Mutating a minibinder against translation initiation factor IF-3

The target is bacterial translation initiation factor IF-3: MSINDPRRPEPRRDLPPLNERIRDREVRLIDEEGNQLGIVPTREALANAREKGLDLLLVQPDANPPVAKILDYGRHKFEQEKKARESKKKQHVQDVKEIKMRYKIEEHDFQVKLKHAQKFLTDGDKIKVLIVLRGREMQHADMAIDLMNRFAEDLKDLGAMDREPKLEGKSVIMILNPLPQRGK

The starting binder is: MPEPDRELLERIKKMLREKLSDEDLIEKIASAILNFYLSLIADMDPDDIEYKISEFAFNVGLESVDDDDPEKEKIAWKEIYKILKELVKEVQ

Co-folded model of the target and the binder:
């Protein structure tokens, strides 16, 4: 069946889905500033990119409709290559990642949160851990502090406490710093 | 609302109805899921996606369910998580 389809040569796998190579009739368009412009005919998206002196790239070809972004492809490619190089060299800029949980969290869900925290600390990020207390739950702040201390203890090989668990407003908040990776 | 997005919204509502029966809650949560999903596919980072889905699901469950119903809150956020994982898998 398919070997006799005259309209379907094998797609060129080494070419990015840029500009006129986009065959879809409609795309979800993201502009160069990151704004969603909605679902538009591909021809209009191409015209928009051309007016700005930029390119149109399919970033999510399997979405319905596919997602296309207006960008400078040369810069995009350069930044992607630079990002890959920096990840290899561990030249990560430190960020603060939030992790939220309830004071009566089930063990499985606790382990999921712990796994996220382990990843972030290993990546060199600070973590801000919050246990949200609502209404009458405020009377259980001591249980929330105990849970936070357990969370910190389980992470002791990867992070160090920057800020002890403390009730602030309606949340118990703790901050952990990553342990040093290099120049320890 | 564009037809693909309307179809997706109805699909999300159908999935939520498997575990939830409160139609006002289902409507609110389905709209939140759709909007979040559309923002994810606009700028997806595979290193970050699991965390973003998990935290969104937790926050929407917390915000959408009354303070005195923690079991319904848990059911809601677990279902939100499941739905988003499936939708994202389809575009990866």
């Amino acid at each position: 069946m398919s070997i006799n389809d005259p309209r379907r040569p094998e797609p060129r796998r080494d070419l990015p889905p840029l500009n006129e190579r986009i065959r879809d009739r409609e795309v979800r368009l993201i502009d160069e500033e990151g704004n969603q412009l909605g679902i538009v005919p591909t021809r209009e998206a191409l015209a928009n990119a051309r007016e700005k002196g930029l390119d149109l790239l399919l970033v999510q070809p399997d979405a319905n409709p596919p997602v296309a972004k207006i960008l400078d492809y040369g810069r995009h490619k350069f930044e992607q290559e630079k990002k890959a190089r920096e990840s290899k060299k561990k030249q990560h800029v430190q960020d603060v990642k939030e992790i939220k949980m309830r004071y009566k969290i089930e063990e499985h869900d606790f382990q999921v949160k712990l796994k996220h925290a382990q990843k972030f600390l290993t990546d060199g990020d600070k973590i801000k851990v919050l246990i949200v207390l609502r209404g009458r739950e405020m009377q259980h702040a001591d249980m929330a502090i105990d849970l936070m201390n357990r969370f910190a203890e389980d992470l002791k090989d990867l992070g160090a406490m920057d800020r002890e668990p403390k009730l602030e407003g309606k949340s118990v908040i703790m901050i952990l710093n990553p342990l040093p990776q290099r120049g320890k | 609302m564009p037809e693909p997005d309307r179809e997706l919204l109805e699909r999300i509502k159908k999935m939520l109805r498997e575990k939830l029966s409160d139609e006002d809650l289902i409507e609110k949560i389905a709209s939140a899921i759709l909007n979040f999903y559309l923002s994810l596919i606009a700028d997806m980072d595979p290193d970050d996606i699991e965390y973003k889905i998990s935290e969104f699901a937790f926050n929407v469950g917390l915000e959408s369910v009354d303070d005195d119903d923690p079991e319904k809150e848990k059911i809601a956020w677990k279902e939100i998580y499941k739905i988003l994982k499936e939708l994202v898998k389809e575009v990866q």

All structures and binding effects here come from computational prediction, and none has been measured.

With the starting binder as the reference, the first variant changes leucine 38 to glutamine, glutamate 55 to valine and phenylalanine 58 to aspartate. On the target, Leu38 rests against Arg28, Glu55 holds Lys113 and the Lys100 backbone, and Phe58 lies across Lys100, Met101 and Arg102. If these mutations are applied, predicted binding drops sharply. No reliable bound arrangement emerges, so contacts cannot say which is responsible.

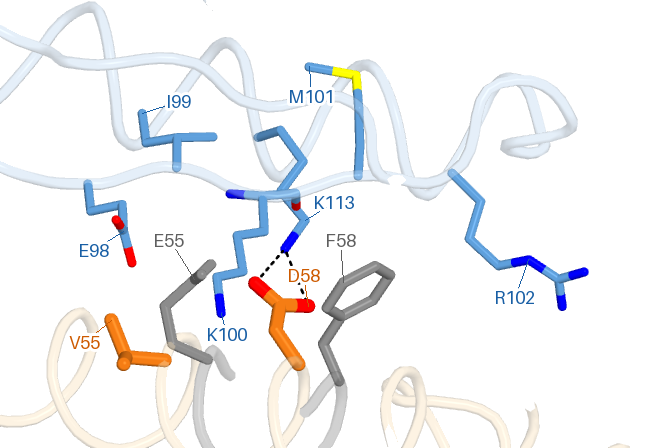
Phenylalanine 58 to aspartate and glutamate 55 to valine, with old side chains gray, new ones orange, and target residues including Lys100 and Lys113 blue. These views use one predicted model apiece and draw its polar contacts as dashes; the description keeps to bonds found in a majority of the models.

Next, asparagine 59 goes to aspartate and leucine 62 to tryptophan, both in helix 3. Asn59 hydrogen bonds to target Lys100, and Leu62 sits among target Arg102, Val132 and Arg134. The pair is predicted to make a much tighter binder than the reference. Trp62 keeps the same partners, while Asp59 and binder Glu55 both gain salt bridges to Lys100. Surrounding that lysine with negative charge plausibly helps, though neither mutation is tested alone. Both are carried forward.

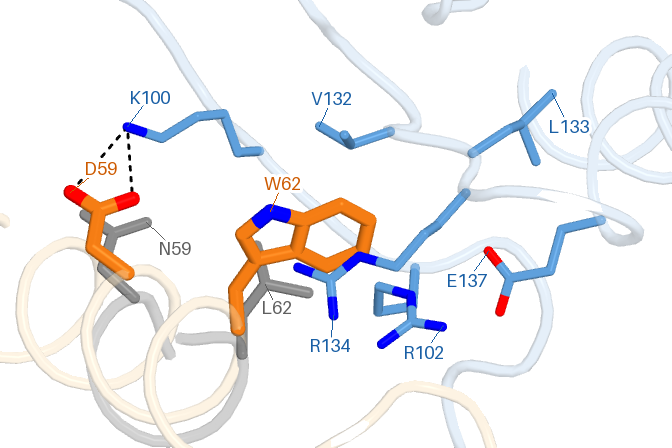
Leucine 62 to tryptophan and asparagine 59 to aspartate, with target Lys100, Arg102, Val132 and Arg134.

Phenylalanine 58 to valine comes with valine 65 to threonine. Phe58 now covers target Val132 as well as Lys100 through Arg102, while loop residue Val65 grazes target Arg134. In silico, this should lower affinity greatly. Neither new residue holds a contact, and binder Glu55 loses its salt bridge to target Lys100. Valine is probably too short to replace the ring.

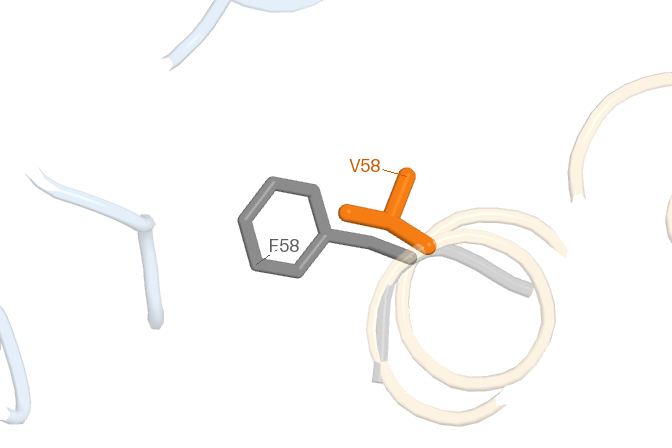
Phenylalanine 58 to valine, with the old binder laid onto the new pose and no target residue close enough to draw.

Another variant takes phenylalanine 58 to tyrosine and tryptophan 62 to leucine, two residues that share target Arg102 and Val132. For this variant, computed binding strength shrinks a great deal. Tyr58 hydrogen bonds to the target's Arg102 backbone and meets its Met101 and Lys113, but leaves Lys100 and Val132. Leu62 also loses Val132. The added hydroxyl may pull the ring out of place, although its effect is not isolated.

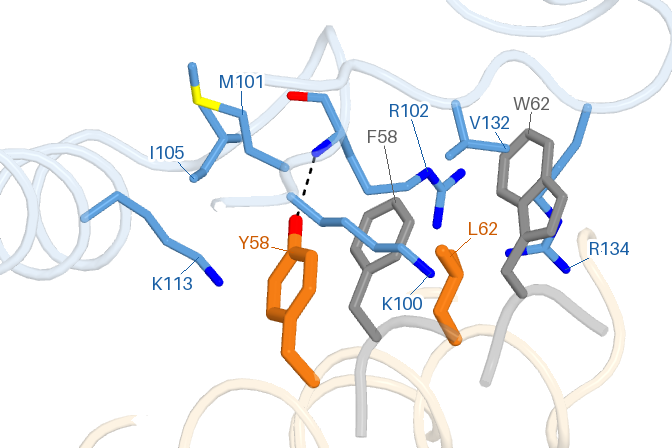
Phenylalanine 58 to tyrosine and tryptophan 62 to leucine, with target Met101, Arg102, Lys113 and Arg134.

Now take glutamate 50 to aspartate, aspartate 59 to histidine and lysine 78 to phenylalanine. On the target, Glu50 brushes His116, Asp59 pairs with Lys100, and Lys78 bonds to His108 and Asp109. These substitutions reduce predicted affinity. Asp50 hydrogen bonds to His116 and Phe78 leans on His108 and Asp109, but His59 has no partner, and binder Glu55 releases target Lys113 and the Lys100 backbone. The new packing apparently cannot repay the lost charge pairs.

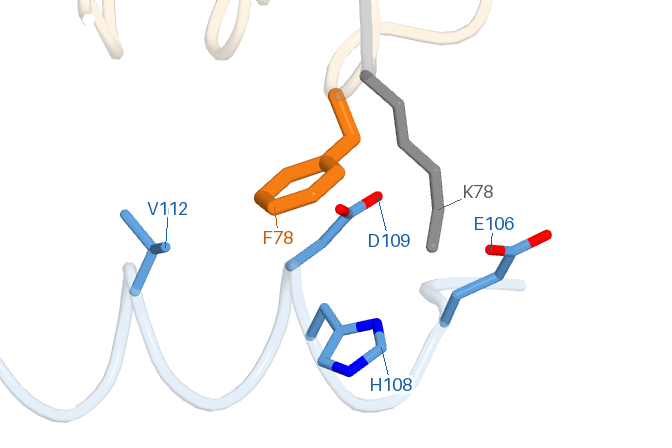
Lysine 78 to phenylalanine, with target His108, Asp109 and Val112.

Glutamate 55 to tryptophan, phenylalanine 58 to tyrosine and lysine 78 to leucine come together. Glu55 bridges target Lys100 and Lys113, Phe58 covers the stretch around target Met101, and Lys78 pairs with target Asp109. The modelled consequence for complex formation is a large loss. The binder cannot be placed with confidence, perhaps because salt bridges disappear from both helices 3 and 4.

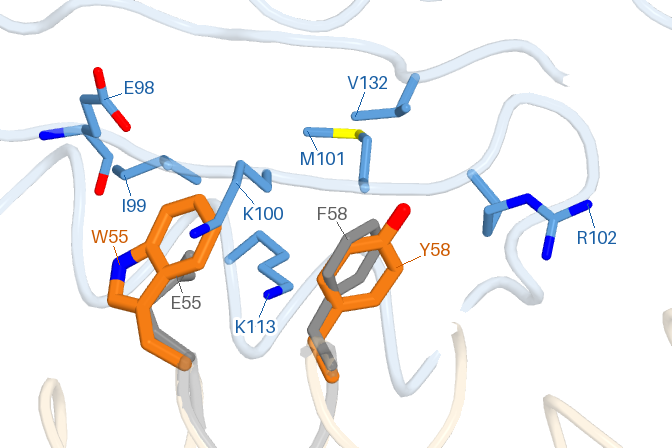
Phenylalanine 58 to tyrosine and glutamate 55 to tryptophan, laid onto the earlier pose beside target Lys100, Arg102 and Lys113.

The next mutations are methionine 44 to glutamine, aspartate 59 to tryptophan and aspartate 67 to tryptophan. The old residues touch target Gln60, Lys100 and Arg134, respectively. If all three are applied, binding is expected to fall steeply. There is no trustworthy complex to inspect, but replacing small acids with bulky rings seems a poor match for basic partners.

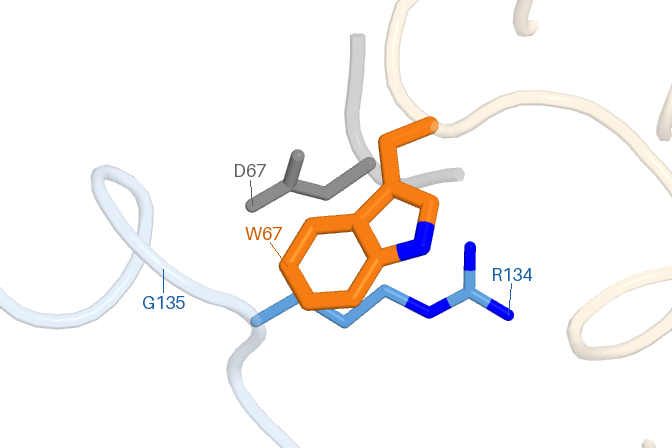
Aspartate 67 to tryptophan, with target Arg134 and Gly135.

Proline 46 to arginine and aspartate 47 to glutamate, in the loop before helix 3, accompany tryptophan 62 to leucine. Pro46 has no lasting contact, Asp47 just reaches target Lys119, and Trp62 lies against target Arg102, Val132 and Arg134. By prediction, these mutations likely make a tighter binder. Arg46 stays free, but Glu47 and neighboring Asp48 form salt bridges to Lys119, and Asp48 also meets target Phe120. Glutamate's extra reach may explain the gain. Leu62 retains Val132 and Arg134, suggesting that tryptophan is dispensable. This becomes the reference.

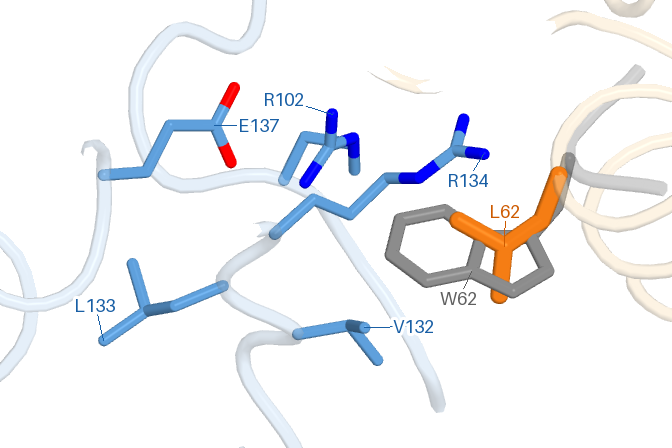
Tryptophan 62 to leucine, with target Arg102, Val132 and Arg134.

Leucine 38 to glutamine is then combined with glutamate 55 to glutamine and phenylalanine 58 to tryptophan. On the target, Leu38 skims Arg28 and Gln36, Glu55 pairs with Lys100 and Lys113, and Phe58 spans Lys100 through Arg102 and Val132. In silico, affinity should be far lower. No convincing pose is found. An oversized ring and a missing charge could both contribute, but contacts cannot settle it.

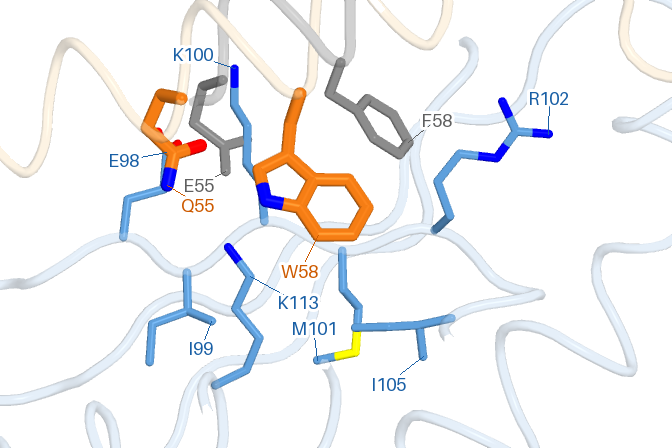
Phenylalanine 58 to tryptophan and glutamate 55 to glutamine, with target Lys100, Met101, Arg102 and Lys113.

Within helix 3, serine 54 goes to glutamine and phenylalanine 58 to arginine. Ser54 hydrogen bonds to target Lys113, one turn from where Phe58 meets target Lys100 and Arg102. For this variant, predicted binding weakens severely. The binder adopts a different pose, in which neither new residue has a steady partner. Positive charge is probably unwelcome on such a basic patch.

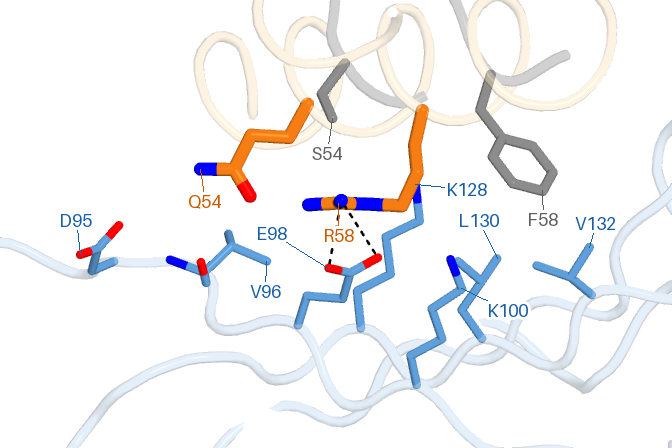
Phenylalanine 58 to arginine and serine 54 to glutamine, with target Glu98, Lys100, Leu130 and Val132.

Methionine 44 to proline is paired with tryptophan 77 to arginine. Met44, in a loop, rests on target Gln60, and Trp77, in helix 4, on target Asp109. The substitutions enhance computed affinity, and both enter the reference. Pro44 only brushes target Val59 and Gln60, and Arg77 hardly reaches target Arg102, against which binder Glu73 now settles. These contacts do not really explain the gain. Proline might stiffen the loop, or arginine might suit the nearby acid.

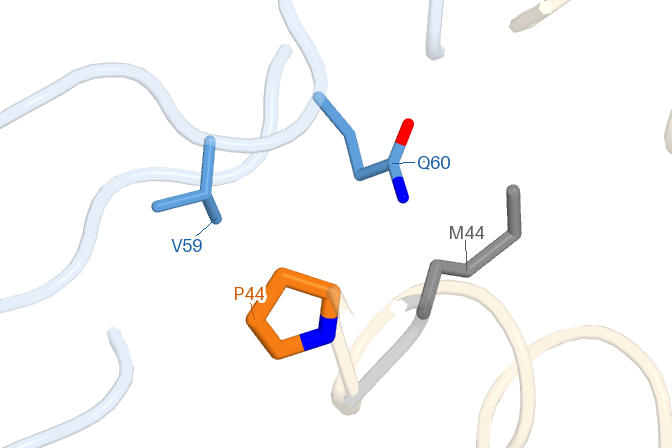
Methionine 44 to proline, with target Val59 and Gln60.

Near the binder's ends, proline 2 goes to serine and valine 91 to glutamate. Pro2 touches target Ile39, and Val91 touches target Asp62 and Ala63. The predicted consequence for complex formation is essentially no difference, so the reference stands. Ser2 keeps a faint contact and Glu91 none, while binder Leu38 regains target Gln36. The terminal contacts seem to be minor or easily compensated.

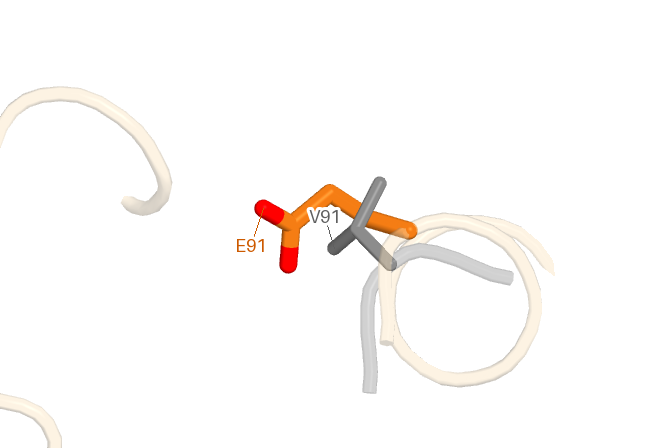
Valine 91 to glutamate, with the old binder laid onto the new pose and no target residue within drawing range.

Phenylalanine 58 to tyrosine appears again, with lysine 74 to glutamate. Phe58 occupies its usual patch including target Val132, and Lys74 forms a salt bridge with target Glu106. If both are applied, modelled binding goes down. Tyr58 keeps target Lys100 through Arg102 but loses Val132, and Glu74 sits close to target Glu106 and Asp109. Repulsion between acids is a likely cause, possibly alongside poorer ring packing.

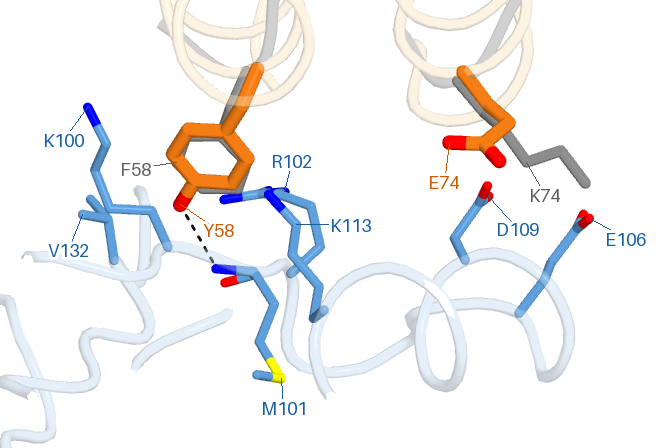
Phenylalanine 58 to tyrosine and lysine 74 to glutamate, with target Arg102, Glu106, Asp109 and Val132.

Consider aspartate 48 to tyrosine, glutamate 55 to glutamine and leucine 62 to isoleucine. On the target, Asp48 contacts Lys119 and Phe120, Glu55 bridges Lys100 and Lys113, and Leu62 meets Arg102, Val132 and Arg134. The variant is expected to bind about as tightly as the reference, which stays. Gln55 gives up the salt bridges and Ile62 loses Val132, but Tyr48 lies against target Lys97, Lys119 and Phe120 and hydrogen bonds to target Asp123. Gains and losses may cancel.

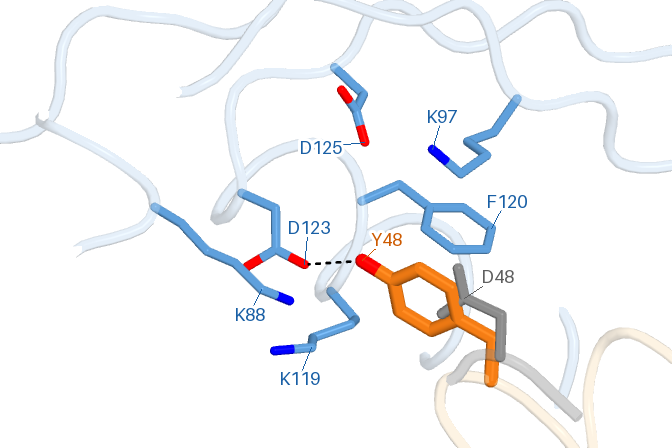
Aspartate 48 to tyrosine, with target Lys97, Lys119, Phe120 and Asp123.

Arginine 46 to isoleucine comes with glutamate 73 to leucine. Arg46 only grazes target Gln60, whereas Glu73 in helix 4 bridges target Arg102 and Arg134. In silico, the pair should cut affinity heavily. Neither replacement holds the target, and binder Glu47 and Asp48 lose target Lys119. Removing the acid between two arginines is the more obvious explanation, but the loop change may matter too.

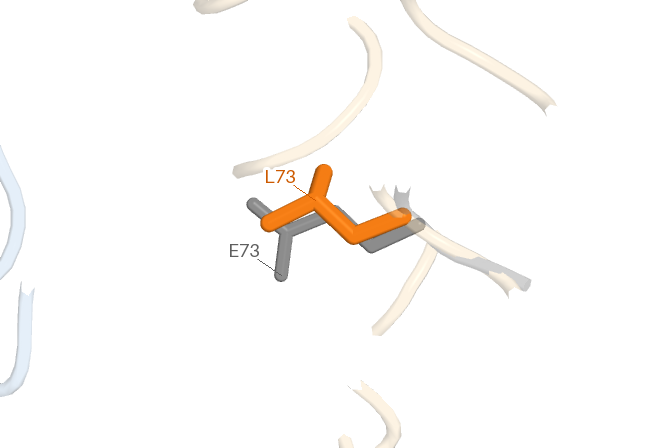
Glutamate 73 to leucine, with the old binder laid onto the new pose and no target residue near enough to show.

Leucine 38 to glutamate joins aspartate 59 to tyrosine and lysine 74 to asparagine. The old residues engage target Arg28, Lys100 and Glu106, respectively. For this variant, predicted binding strength shrinks drastically. The pose shifts, Glu38 and Tyr59 have no stable partners, Asn74 scarcely reaches Glu106, and the binder's N terminus leaves target Ile39 and Pro65. Losing the salt bridges plausibly lets the binder slide.

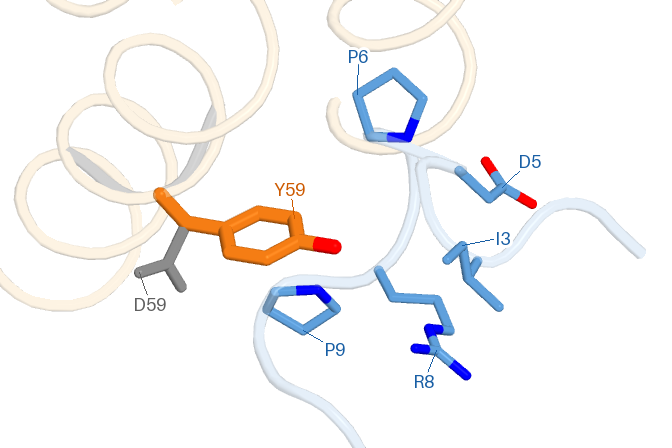
Aspartate 59 to tyrosine, with the old binder laid onto the new pose near target Ile3, Asp5 and Arg8.

Alanine 42 to glycine is tried with glutamate 73 to aspartate. Ala42 in helix 2 nestles against target Ile30 and Gln36, and Glu73 spans target Arg102 and Arg134. The substitutions reduce computed affinity. Gly42 makes only glancing contacts, and Asp73 pairs with Arg102 alone. Both residues may simply be too short, and glycine could also loosen the helix.

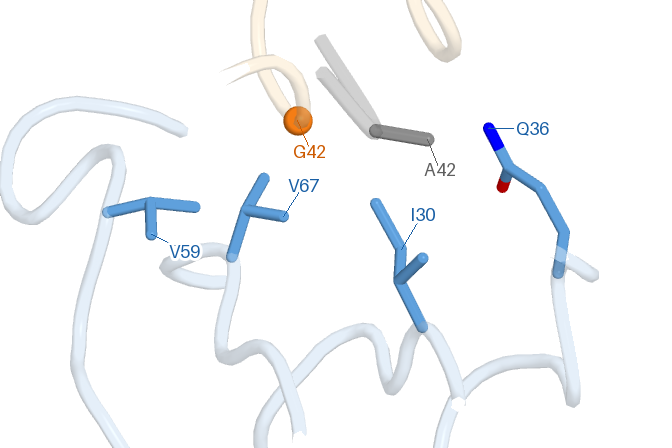
Alanine 42 to glycine, with target Ile30, Gln36, Val59 and Val67.

The best design overall carries methionine 44 to proline, proline 46 to arginine, aspartate 47 to glutamate, asparagine 59 to aspartate and tryptophan 77 to arginine. It is predicted to bind far better than the start, with a confidently modelled interface: MPEPDRELLERIKKMLREKLSDEDLIEKIASAILNFYLSLIADPDREDIEYKISEFAFDVGLESVDDDDPEKEKIARKEIYKILKELVKEVQ

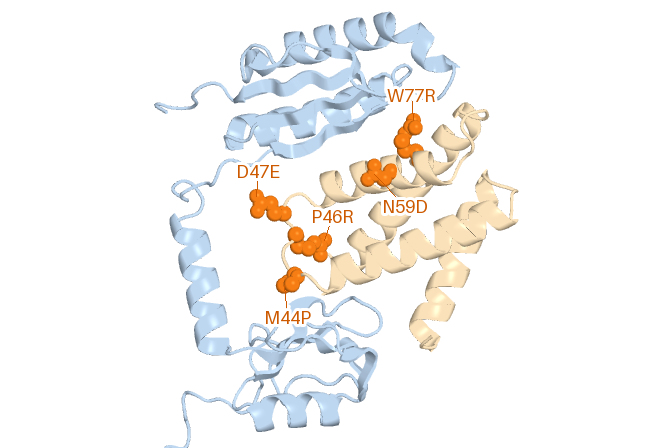
The final complex, with the target pale blue, the binder pale orange and side chains that differ from the start as orange spheres.

The predictions favor a binder that surrounds a compact hydrophobic center with matched charges. That center is Phe58 and a hydrophobic residue at 62, where leucine and tryptophan both serve, lying against target Lys100 through Arg102, Val132 and Arg134. Around it, they favor Asp59 and Glu55 facing target Lys100, a full-length glutamate at 73 between the target's arginines, and loop acids at 47 and 48 beside target Lys119. The target's acidic Glu106 and Asp109 call for the opposite charge, supplied by Lys74 and Lys78.

The binder's ends look tolerant, and glutamine at 55 is accommodated in a variant that also has Tyr48. What the predictions disfavor, always in combination with other mutations, is replacing Phe58, even with another aromatic, putting a ring at 59, shortening or neutralizing Glu73, removing the positive charge at 74 or 78, making Leu38 polar, or trimming Ala42 to glycine.